# Nanobody substitutions against a Dabb family protein

The target is a Dabb family protein from Microbacteriaceae, possibly one domain of a larger chain. Its binding site combines helical residues, including H49, M56, Q59, T117, L118, A121, K124 and E125, with loop residues such as E61, P66, P112 and R113.

Target sequence: MTTASERLHTELLEVGVERFTSSTYKPGPVLHIVLFRFDDGVQHNRRDHAVASFHMLAQSERDGRPYIESIVSGAQLSGEDGANDYEYGFVVRFGSLGDRNYYVGEPIITDPRHYDTLHAAFKKEIGPLLRPQDGVQVMDFLPDPHRRDARRAYK

The binder is a 122-residue nanobody. Both chains are numbered sequentially, without an antibody numbering scheme.

Starting design: QVQLQESGGGLVQAGGSLRLSCAVSGSGFAIVLTDWYRQAPGKQRELVASLYSYGDTNYADSVKGRFTITRDNAKNTVYLQMNSLKPEDTAVYYCHAHIGRLLGPRRISNYWGQGTQVTVSS

Computed backbone of the complex, before any changes:
């Protein structure tokens, strides 16, 4: 079985880094879900700083224009056992796989001229605030157009 | 519009020191984050040091204790003080900056300098 990481490395080699990270590299949109567990003892103001810094990433530009469509976040409100102590969630929306690939960067893309170095700097800044084991969980997916509710999305 | 110009590179003996400068030119901006990267021949460009807008810093393990990044806000200039230089520090050093606009929509753009060569002889 090949992992998502292995598939992305193969894809990068097949299409080249410029196409792989292009804003027009389809499909899209892509939803990027991130869950944080802060390390014990991290003070409230430092948690707030990490959340604010995550939202600042929406201001990042590539090629003179913004490429992150939205970042929505909030504190954990689930009482279900599956919440697993994750304290804060983020949903990031990209217009394309290429924008998602540019955002994520390493380990897939190793040349900093081809990924979002503001995001890379953010990860280095806030990483020590997260629980050392499983402090971050990530899921990326393409919304399936055949499996949507018909209800109007709140904007 | 916004441009980064590195200077201060050159040839130095092992154990010596150099100070690199990165002048950020232009108007209507604030510096959000500045970094120094380096690239040796045949190697990938790697992060050396970062200076965040509120003063926190980050350094690659290979340079900790030897290199110091600072900024002079009046001159819009970022410095990399490099002490106890080793032959393995030989590289082209690149300034990299994340710049926010002061007016209009909040946006952060990033810019690379053209690089300055540092050569450390044994």
């Amino acid at each position: 079985m090949t992992t998502a990481s292995e598939r992305l490395h193969t894809e990068l080699l097949e299409v080249g880094v410029e196409r792989f990270t292009s804003s027009t590299y389809k499909p899209g949109p892509v939803l990027h879900i991130v869950l944080f567990r802060f390390d014990d003892g991290v003070q409230h103001n430092r948690r707030d700083h990490a959340v604010a810094s995550f939202h600042m990433l929406a201001q990042s530009e590539r090629d003179g224009r913004p490429y992150i469509e939205s970042i929505v976040s909030g504190a954990q409100l689930s009482g279900e056992d599956g919440a697993n102590d994750y304290e804060y969630g983020f949903v990031v929306r990209f217009g394309s796989l290429g924008d998602r690939n540019y955002y994520v960067g390493e380990p897939i893309i190793t040349d900093p001229r081809h990924y979002d170095t503001l995001h890379a700097a953010f990860k280095k800044e806030i990483g020590p605030l997260l629980r050392p084991q499983d402090g971050v969980q990530v899921m990326d997916f393409l919304p399936d157009p055949h499996r949507r509710d018909a209800r109007r999305a709140y904007k | 519009q916004v441009q980064l110009q590195e200077s201060g590179g050159g040839l130095v003996q092992a154990g010596g020191s150099l100070r690199l400068s990165c002048a950020v030119s232009g108007s209507g901006f604030a510096i959000v984050l500045t970094d120094w990267y380096r690239q040796a021949p045949g190697k990938q460009r790697e992060l050396v040091a970062s200076l965040y807008s509120y003063g926190d810093t980050n350094y690659a393990d290979s340079v900790k204790g030897r290199f110091t990044i600072t900024r002079d806000n009046a001159k819009n200039t970022v410095y990399l003080q490099m002490n106890s230089l080793k032959p393995e520090d030989t590289a082209v050093y690149y300034c990299h900056a994340h710049i926010g606009r002061l007016l209009g929509p909040r946006r952060i753009s990033n810019y690379w300098g053209q690089g300055t060569q540092v050569t450390v002889s044994s």

All structures and binding changes here are computed, and none has been confirmed by measurement. Each design is built on and compared with the incumbent, the best design so far, which is initially the starting sequence.

## Y54F+N110D

What is the predicted binding verdict on Y54F+N110D?

Strongly unfavorable, so the starting design stays. In CDR2, binder Y54 rests against target H49 and hydrogen-bonds to E125, while CDR3 residue N110 only grazes target E61 and Y102. The variant has no reliable pose, so its contacts are unknown. Phenylalanine lacks the hydroxyl, and aspartate brings negative charge near E61; either could be costly.

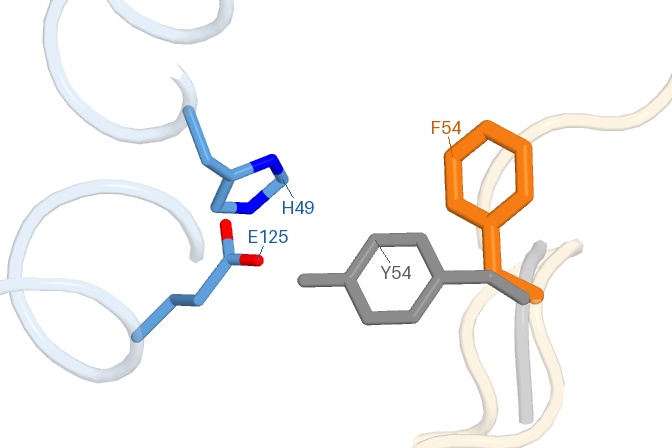
Y54F overlaid on the incumbent's pose near target H49 and E125, with the old side chain gray, the new one orange and target residues blue. In every panel, a dashed line is a polar contact in that particular model; the text follows the consensus of the predictions, so the two can differ.

## H96N+R101A

A colleague expects H96N+R101A to bind more poorly than the incumbent. Do the predictions agree?

Yes, predicted binding is far weaker, and both substitutions are dropped. Binder H96 hydrogen-bonds to target T117, and R101 forms a salt bridge with E61, both from CDR3. The variant cannot be placed with confidence. Alanine cannot pair with a carboxylate, and the shorter asparagine may fall short of T117.

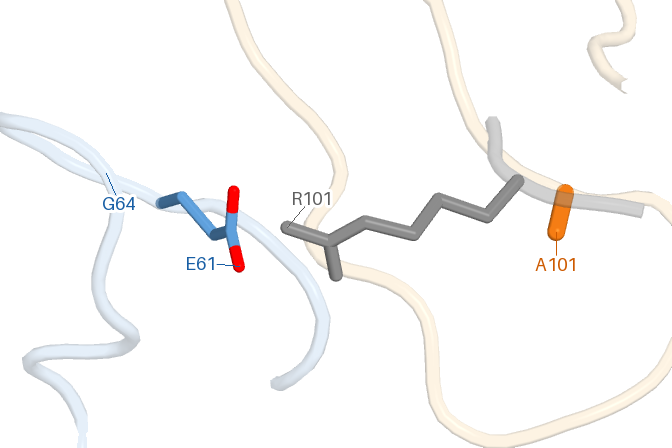
R101A overlaid on the incumbent's pose near target E61 and G64.

## H98Y+I108Y

Is H98Y+I108Y expected to enhance or reduce affinity?

It is expected to reduce it sharply, leaving the incumbent in place. In CDR3, binder H98 packs against and hydrogen-bonds with target T117 and L118. I108 nestles against M56, Q59 and L118 while its backbone pairs with those of Q59 and E61. No dependable complex emerges, perhaps because two tyrosines crowd the area around L118.

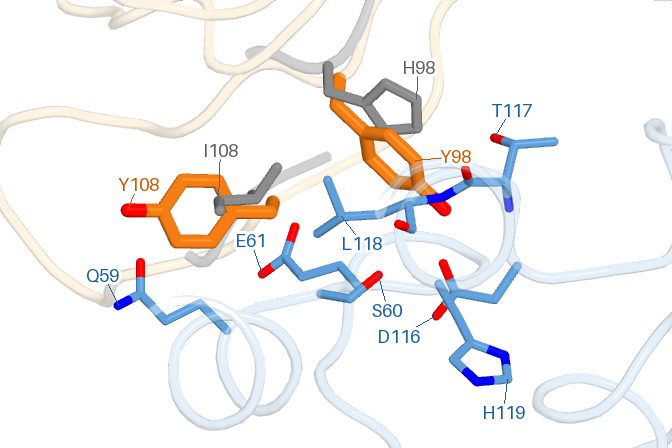
H98Y+I108Y overlaid on the incumbent's pose near target Q59, E61, T117 and L118.

## Y52W+H96E+I108N

Does Y52W+H96E+I108N disrupt the modelled association?

Yes, severely, and nothing is carried forward. Binder Y52, in CDR2, lies against target A121 and E125 and hydrogen-bonds to the A121 backbone. Tryptophan changes that geometry, glutamate puts a charge where H96 meets target T117, and asparagine makes the hydrophobic position 108 polar. With the pose uncertain, the three effects cannot be separated.

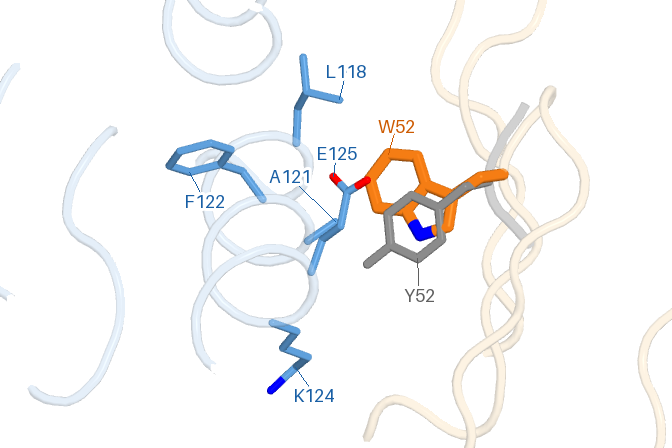
Y52W overlaid on the incumbent's pose near target A121, K124 and E125.

## R106Y+R107N

How does R106Y+R107N fare in predicted binding?

Much worse, so the incumbent stands. In CDR3, binder R106 leans on target Q59, while R107 lies along E61 and P66 and forms a salt bridge with E61. The variant finds no convincing pose. Asparagine has neither arginine's reach nor its charge, a plausible cause, though the tyrosine may contribute.

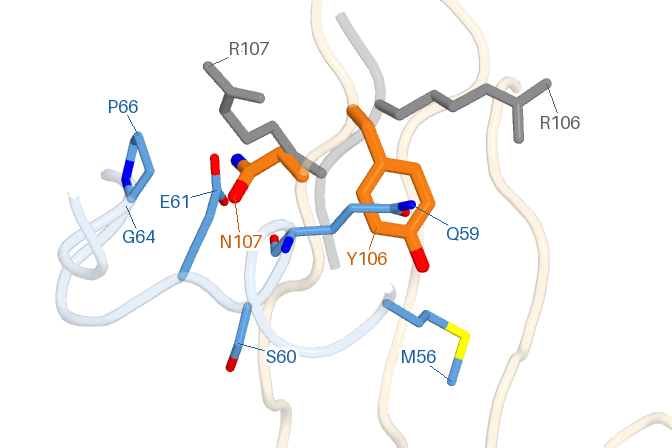
R106Y+R107N overlaid on the incumbent's pose near target Q59, E61 and P66.

## R107M+I108F

Is a colleague right to suspect that R107M+I108F is predicted to bind less well?

Yes, by a wide margin, and it is set aside. Methionine could mimic the packing of binder R107 against target P66, but not its salt bridge with E61. Phenylalanine keeps position 108 hydrophobic but may fit poorly among target M56, Q59 and L118. No trustworthy pose is available to test either idea.

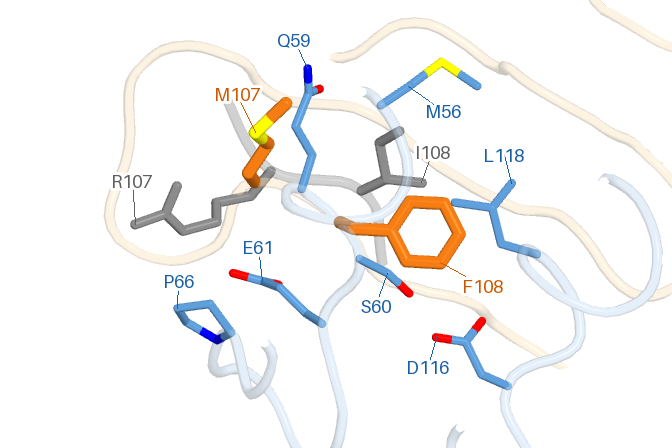
R107M+I108F overlaid on the incumbent's pose near target M56, E61, P66 and L118.

## T34V+Y52T+N110Q

Should T34V+Y52T+N110Q raise or lower computed affinity?

It lowers computed affinity greatly, and the starting design remains. Binder T34, in CDR1, has no consistent target contact, and N110 is marginal. The likeliest loss is therefore Y52, whose reach to target A121 and E125 threonine cannot match. The variant's placement is unresolved, however, and the other substitutions could alter loop shape.

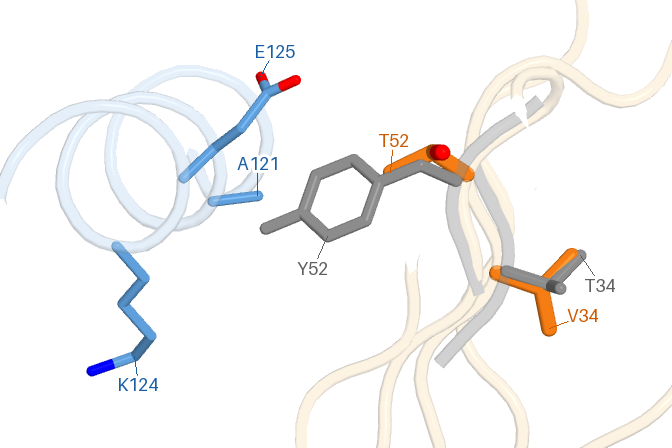
T34V+Y52T overlaid on the incumbent's pose near target A121, K124 and E125.

## L33I+Y54W+R106G

Does L33I+Y54W+R106G disrupt the predicted association?

No, association is predicted to improve, and this design becomes the incumbent. Binder L33, in CDR1, only brushes target L118 and A121, whereas I33 packs against A121. Like tyrosine, W54 contacts target H49 and hydrogen-bonds to E125, but it adds a hydrogen bond to H49 and packing against M56 and E125. G106 gives up most contact with target Q59.

Elsewhere, binder D56, N58 and H96 gain packing against target E125, K124 and T117, respectively, while H98 loses its hydrogen bonds. Tryptophan's broad ring and NH donor plausibly suit this partly polar surface, but the gain belongs to all three substitutions together.

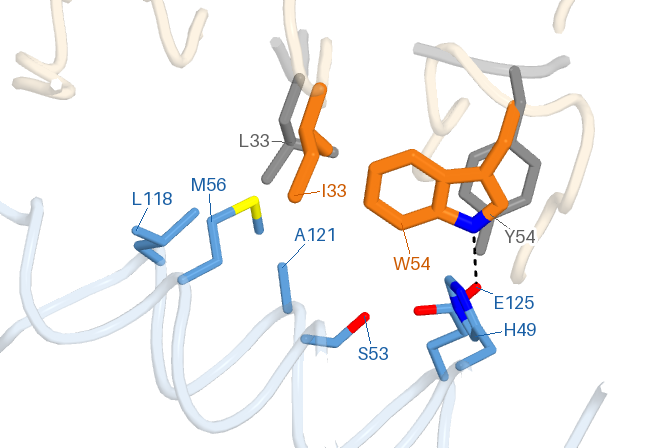
L33I+Y54W with target H49, M56, A121 and E125.

## Y52F+I108F

What is the computed verdict on Y52F+I108F?

Far weaker predicted binding, so L33I+Y54W+R106G remains the incumbent. Binder F52 has no hydroxyl to offer the target's A121 backbone, and F108 puts a flat ring where a branched chain meets target M56, Q59 and L118. The pose is unreliable, suggesting that hydrophobic character alone is insufficient at one or both positions.

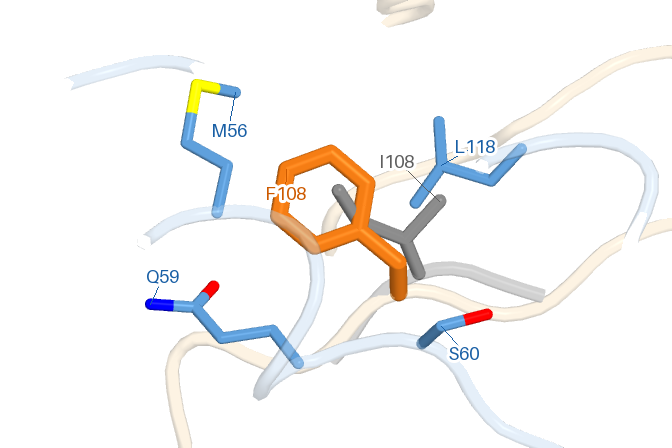
I108F with target M56, Q59, S60 and L118.

## Y52N+S109Y

A colleague thinks Y52N+S109Y will trail the incumbent in predicted binding. Does it?

Yes, it falls far behind and is discarded. Asparagine can donate a hydrogen bond but lacks the ring that binder Y52 lays against target A121 and E125. In CDR3, S109 hydrogen-bonds to target E61, and tyrosine would hold its hydroxyl much farther out. Without a credible pose, both explanations remain inferences.

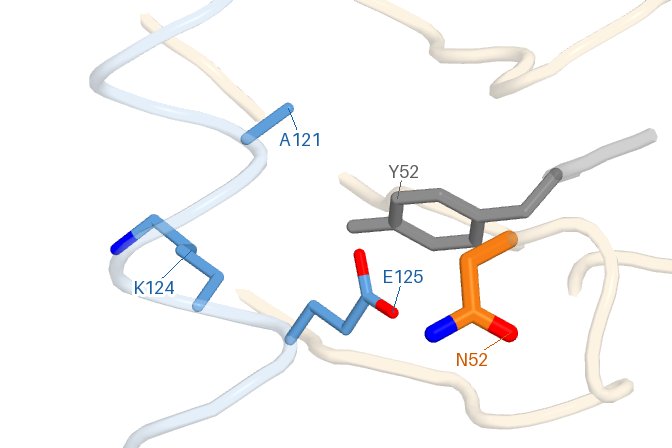
Y52N with target A121, K124 and E125.

## G106Q+R107T

Is G106Q+R107T expected to strengthen or weaken binding?

It is expected to weaken it greatly, and the incumbent holds. Binder G106 hardly contacts target Q59, and the variant yields no firm pose showing whether glutamine does more. Threonine at 107 cannot reproduce the salt bridge with target E61 and probably covers less of P66. Losing glycine's flexibility could also matter.

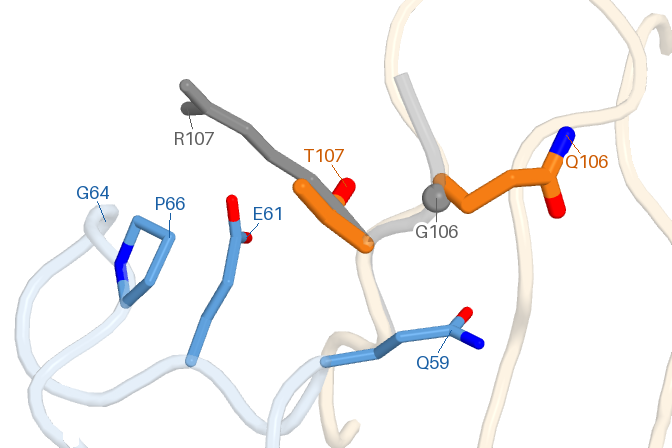
G106Q+R107T overlaid on the incumbent's pose near target Q59, E61 and P66.

## Y52R+R107W

Does Y52R+R107W interfere with the modelled association?

Yes, heavily, so neither substitution is kept. Arginine at binder position 52 might seem a match for target E125, and tryptophan at 107 might stack on target P66. Yet the pair sacrifices both the tyrosine ring against A121 and the charge pairing with E61, and no well-defined complex results.

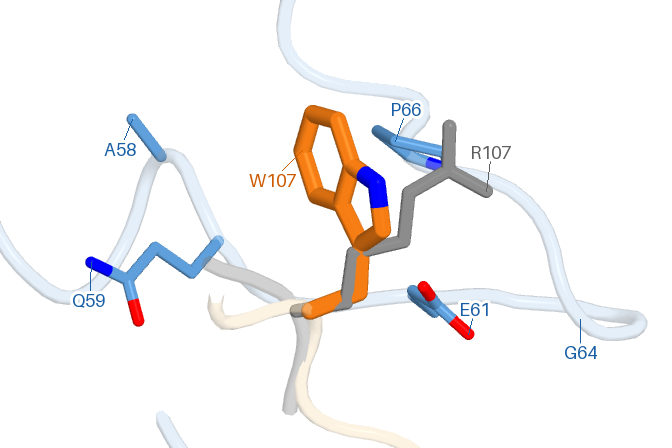
R107W with target Q59, E61 and P66.

## I33H+I108L

Where does I33H+I108L leave predicted binding?

Far below that of the incumbent, which stays. Histidine puts a polar ring where binder I33 meets the methyl group of target A121. Leucine merely moves the branch of I108, which might disturb its packing or its backbone bonds to target Q59 and E61. The variant cannot be positioned reliably, so even this conservative substitution remains suspect.

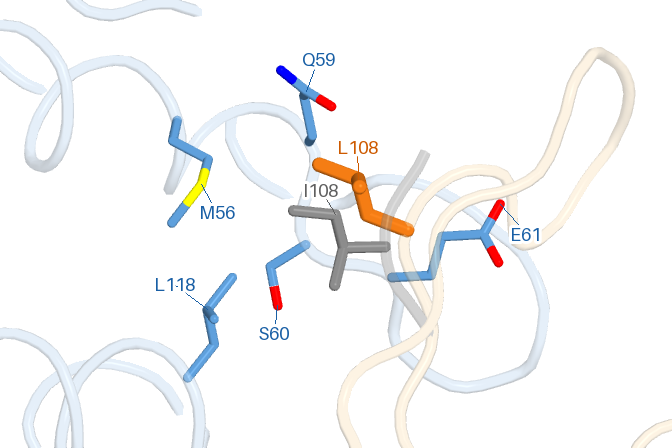
I108L overlaid on the incumbent's pose near target M56, Q59, E61 and L118.

## D56P+H96F

Would a colleague be right that D56P+H96F has poorer predicted binding?

Yes, much poorer, and it is rejected. Binder D56, in CDR2, forms a salt bridge with target R46 but also presses against the like-charged E125. Proline removes both charge interactions and constrains the backbone. Phenylalanine cannot make H96's hydrogen bond to target T117. The pose is too uncertain to assign blame.

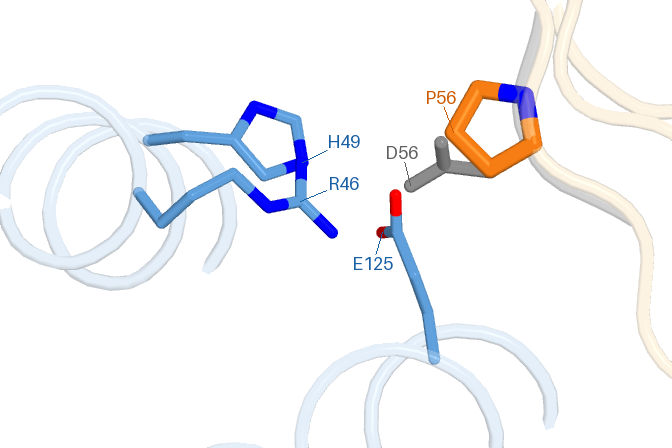
D56P overlaid on the incumbent's pose near target R46, H49 and E125.

## D56F+N58T

Is D56F+N58T expected to enhance or reduce affinity?

It is expected to enhance it, and this design becomes the incumbent. Binder F56 still packs against target E125, giving up the R46 salt bridge but shedding the like-charge pairing. In the same loop, T58 loses N58's contact with target K124. Binder H98 regains its hydrogen bond to T117, while I33 and L47 lose packing against A121 and K124, respectively.

Relief of repulsion may help, but D56P also removes the charge and fares badly alongside H96F. The ring, the backbone freedom or the accompanying substitution may account for that difference.

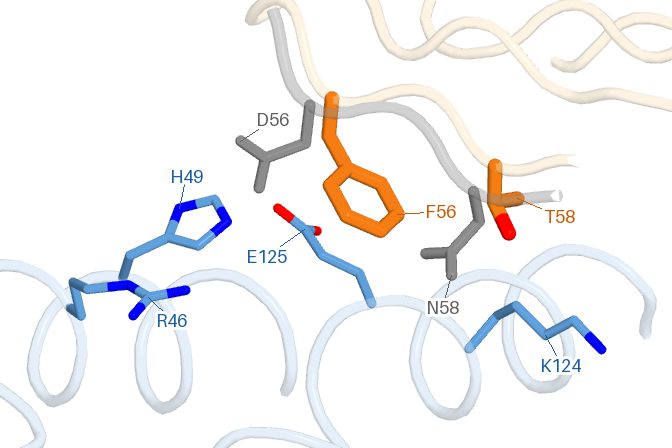
D56F+N58T with target R46, H49, K124 and E125.

## The best design and what this target favors

The best design carries L33I+Y54W+D56F+N58T+R106G. It has a confidently modelled interface and better predicted binding than the start.

Final design: QVQLQESGGGLVQAGGSLRLSCAVSGSGFAIVITDWYRQAPGKQRELVASLYSWGFTTYADSVKGRFTITRDNAKNTVYLQMNSLKPEDTAVYYCHAHIGRLLGPGRISNYWGQGTQVTVSS

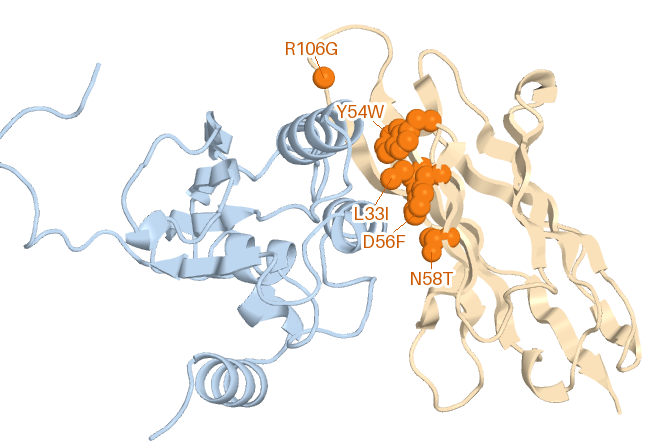
The final complex, with the target pale blue, the binder pale orange and side chains that differ from the start as orange spheres.

Every design changes several residues, so preferences at single positions are inferences.

Around target H49, A121 and E125, the predictions favor an aromatic CDR2: Y52 with its bond to the A121 backbone, W54 with both ring surface and a hydrogen-bond donor, and an uncharged F56.

In CDR3, they favor keeping R107 as a long, positive partner for target E61, S109 as a small donor to the same residue, and I108 as a branched hydrophobe against M56, Q59 and L118. Binder H96 and H98 supply compact polar rings at target T117, with H98 also reaching L118, while position 106 tolerates glycine. Binder V32 covers target M56, and framework residues Y37, R45 and W112 cover P112, the latter two also meeting R113; none of these four is tested.

The predictions argue against replacing Y52, H96, R107 or I108, since every design that does so fares far worse, even with similar side chains. They also caution against losing the donor at 54 or placing negative charge beside target E61 or E125.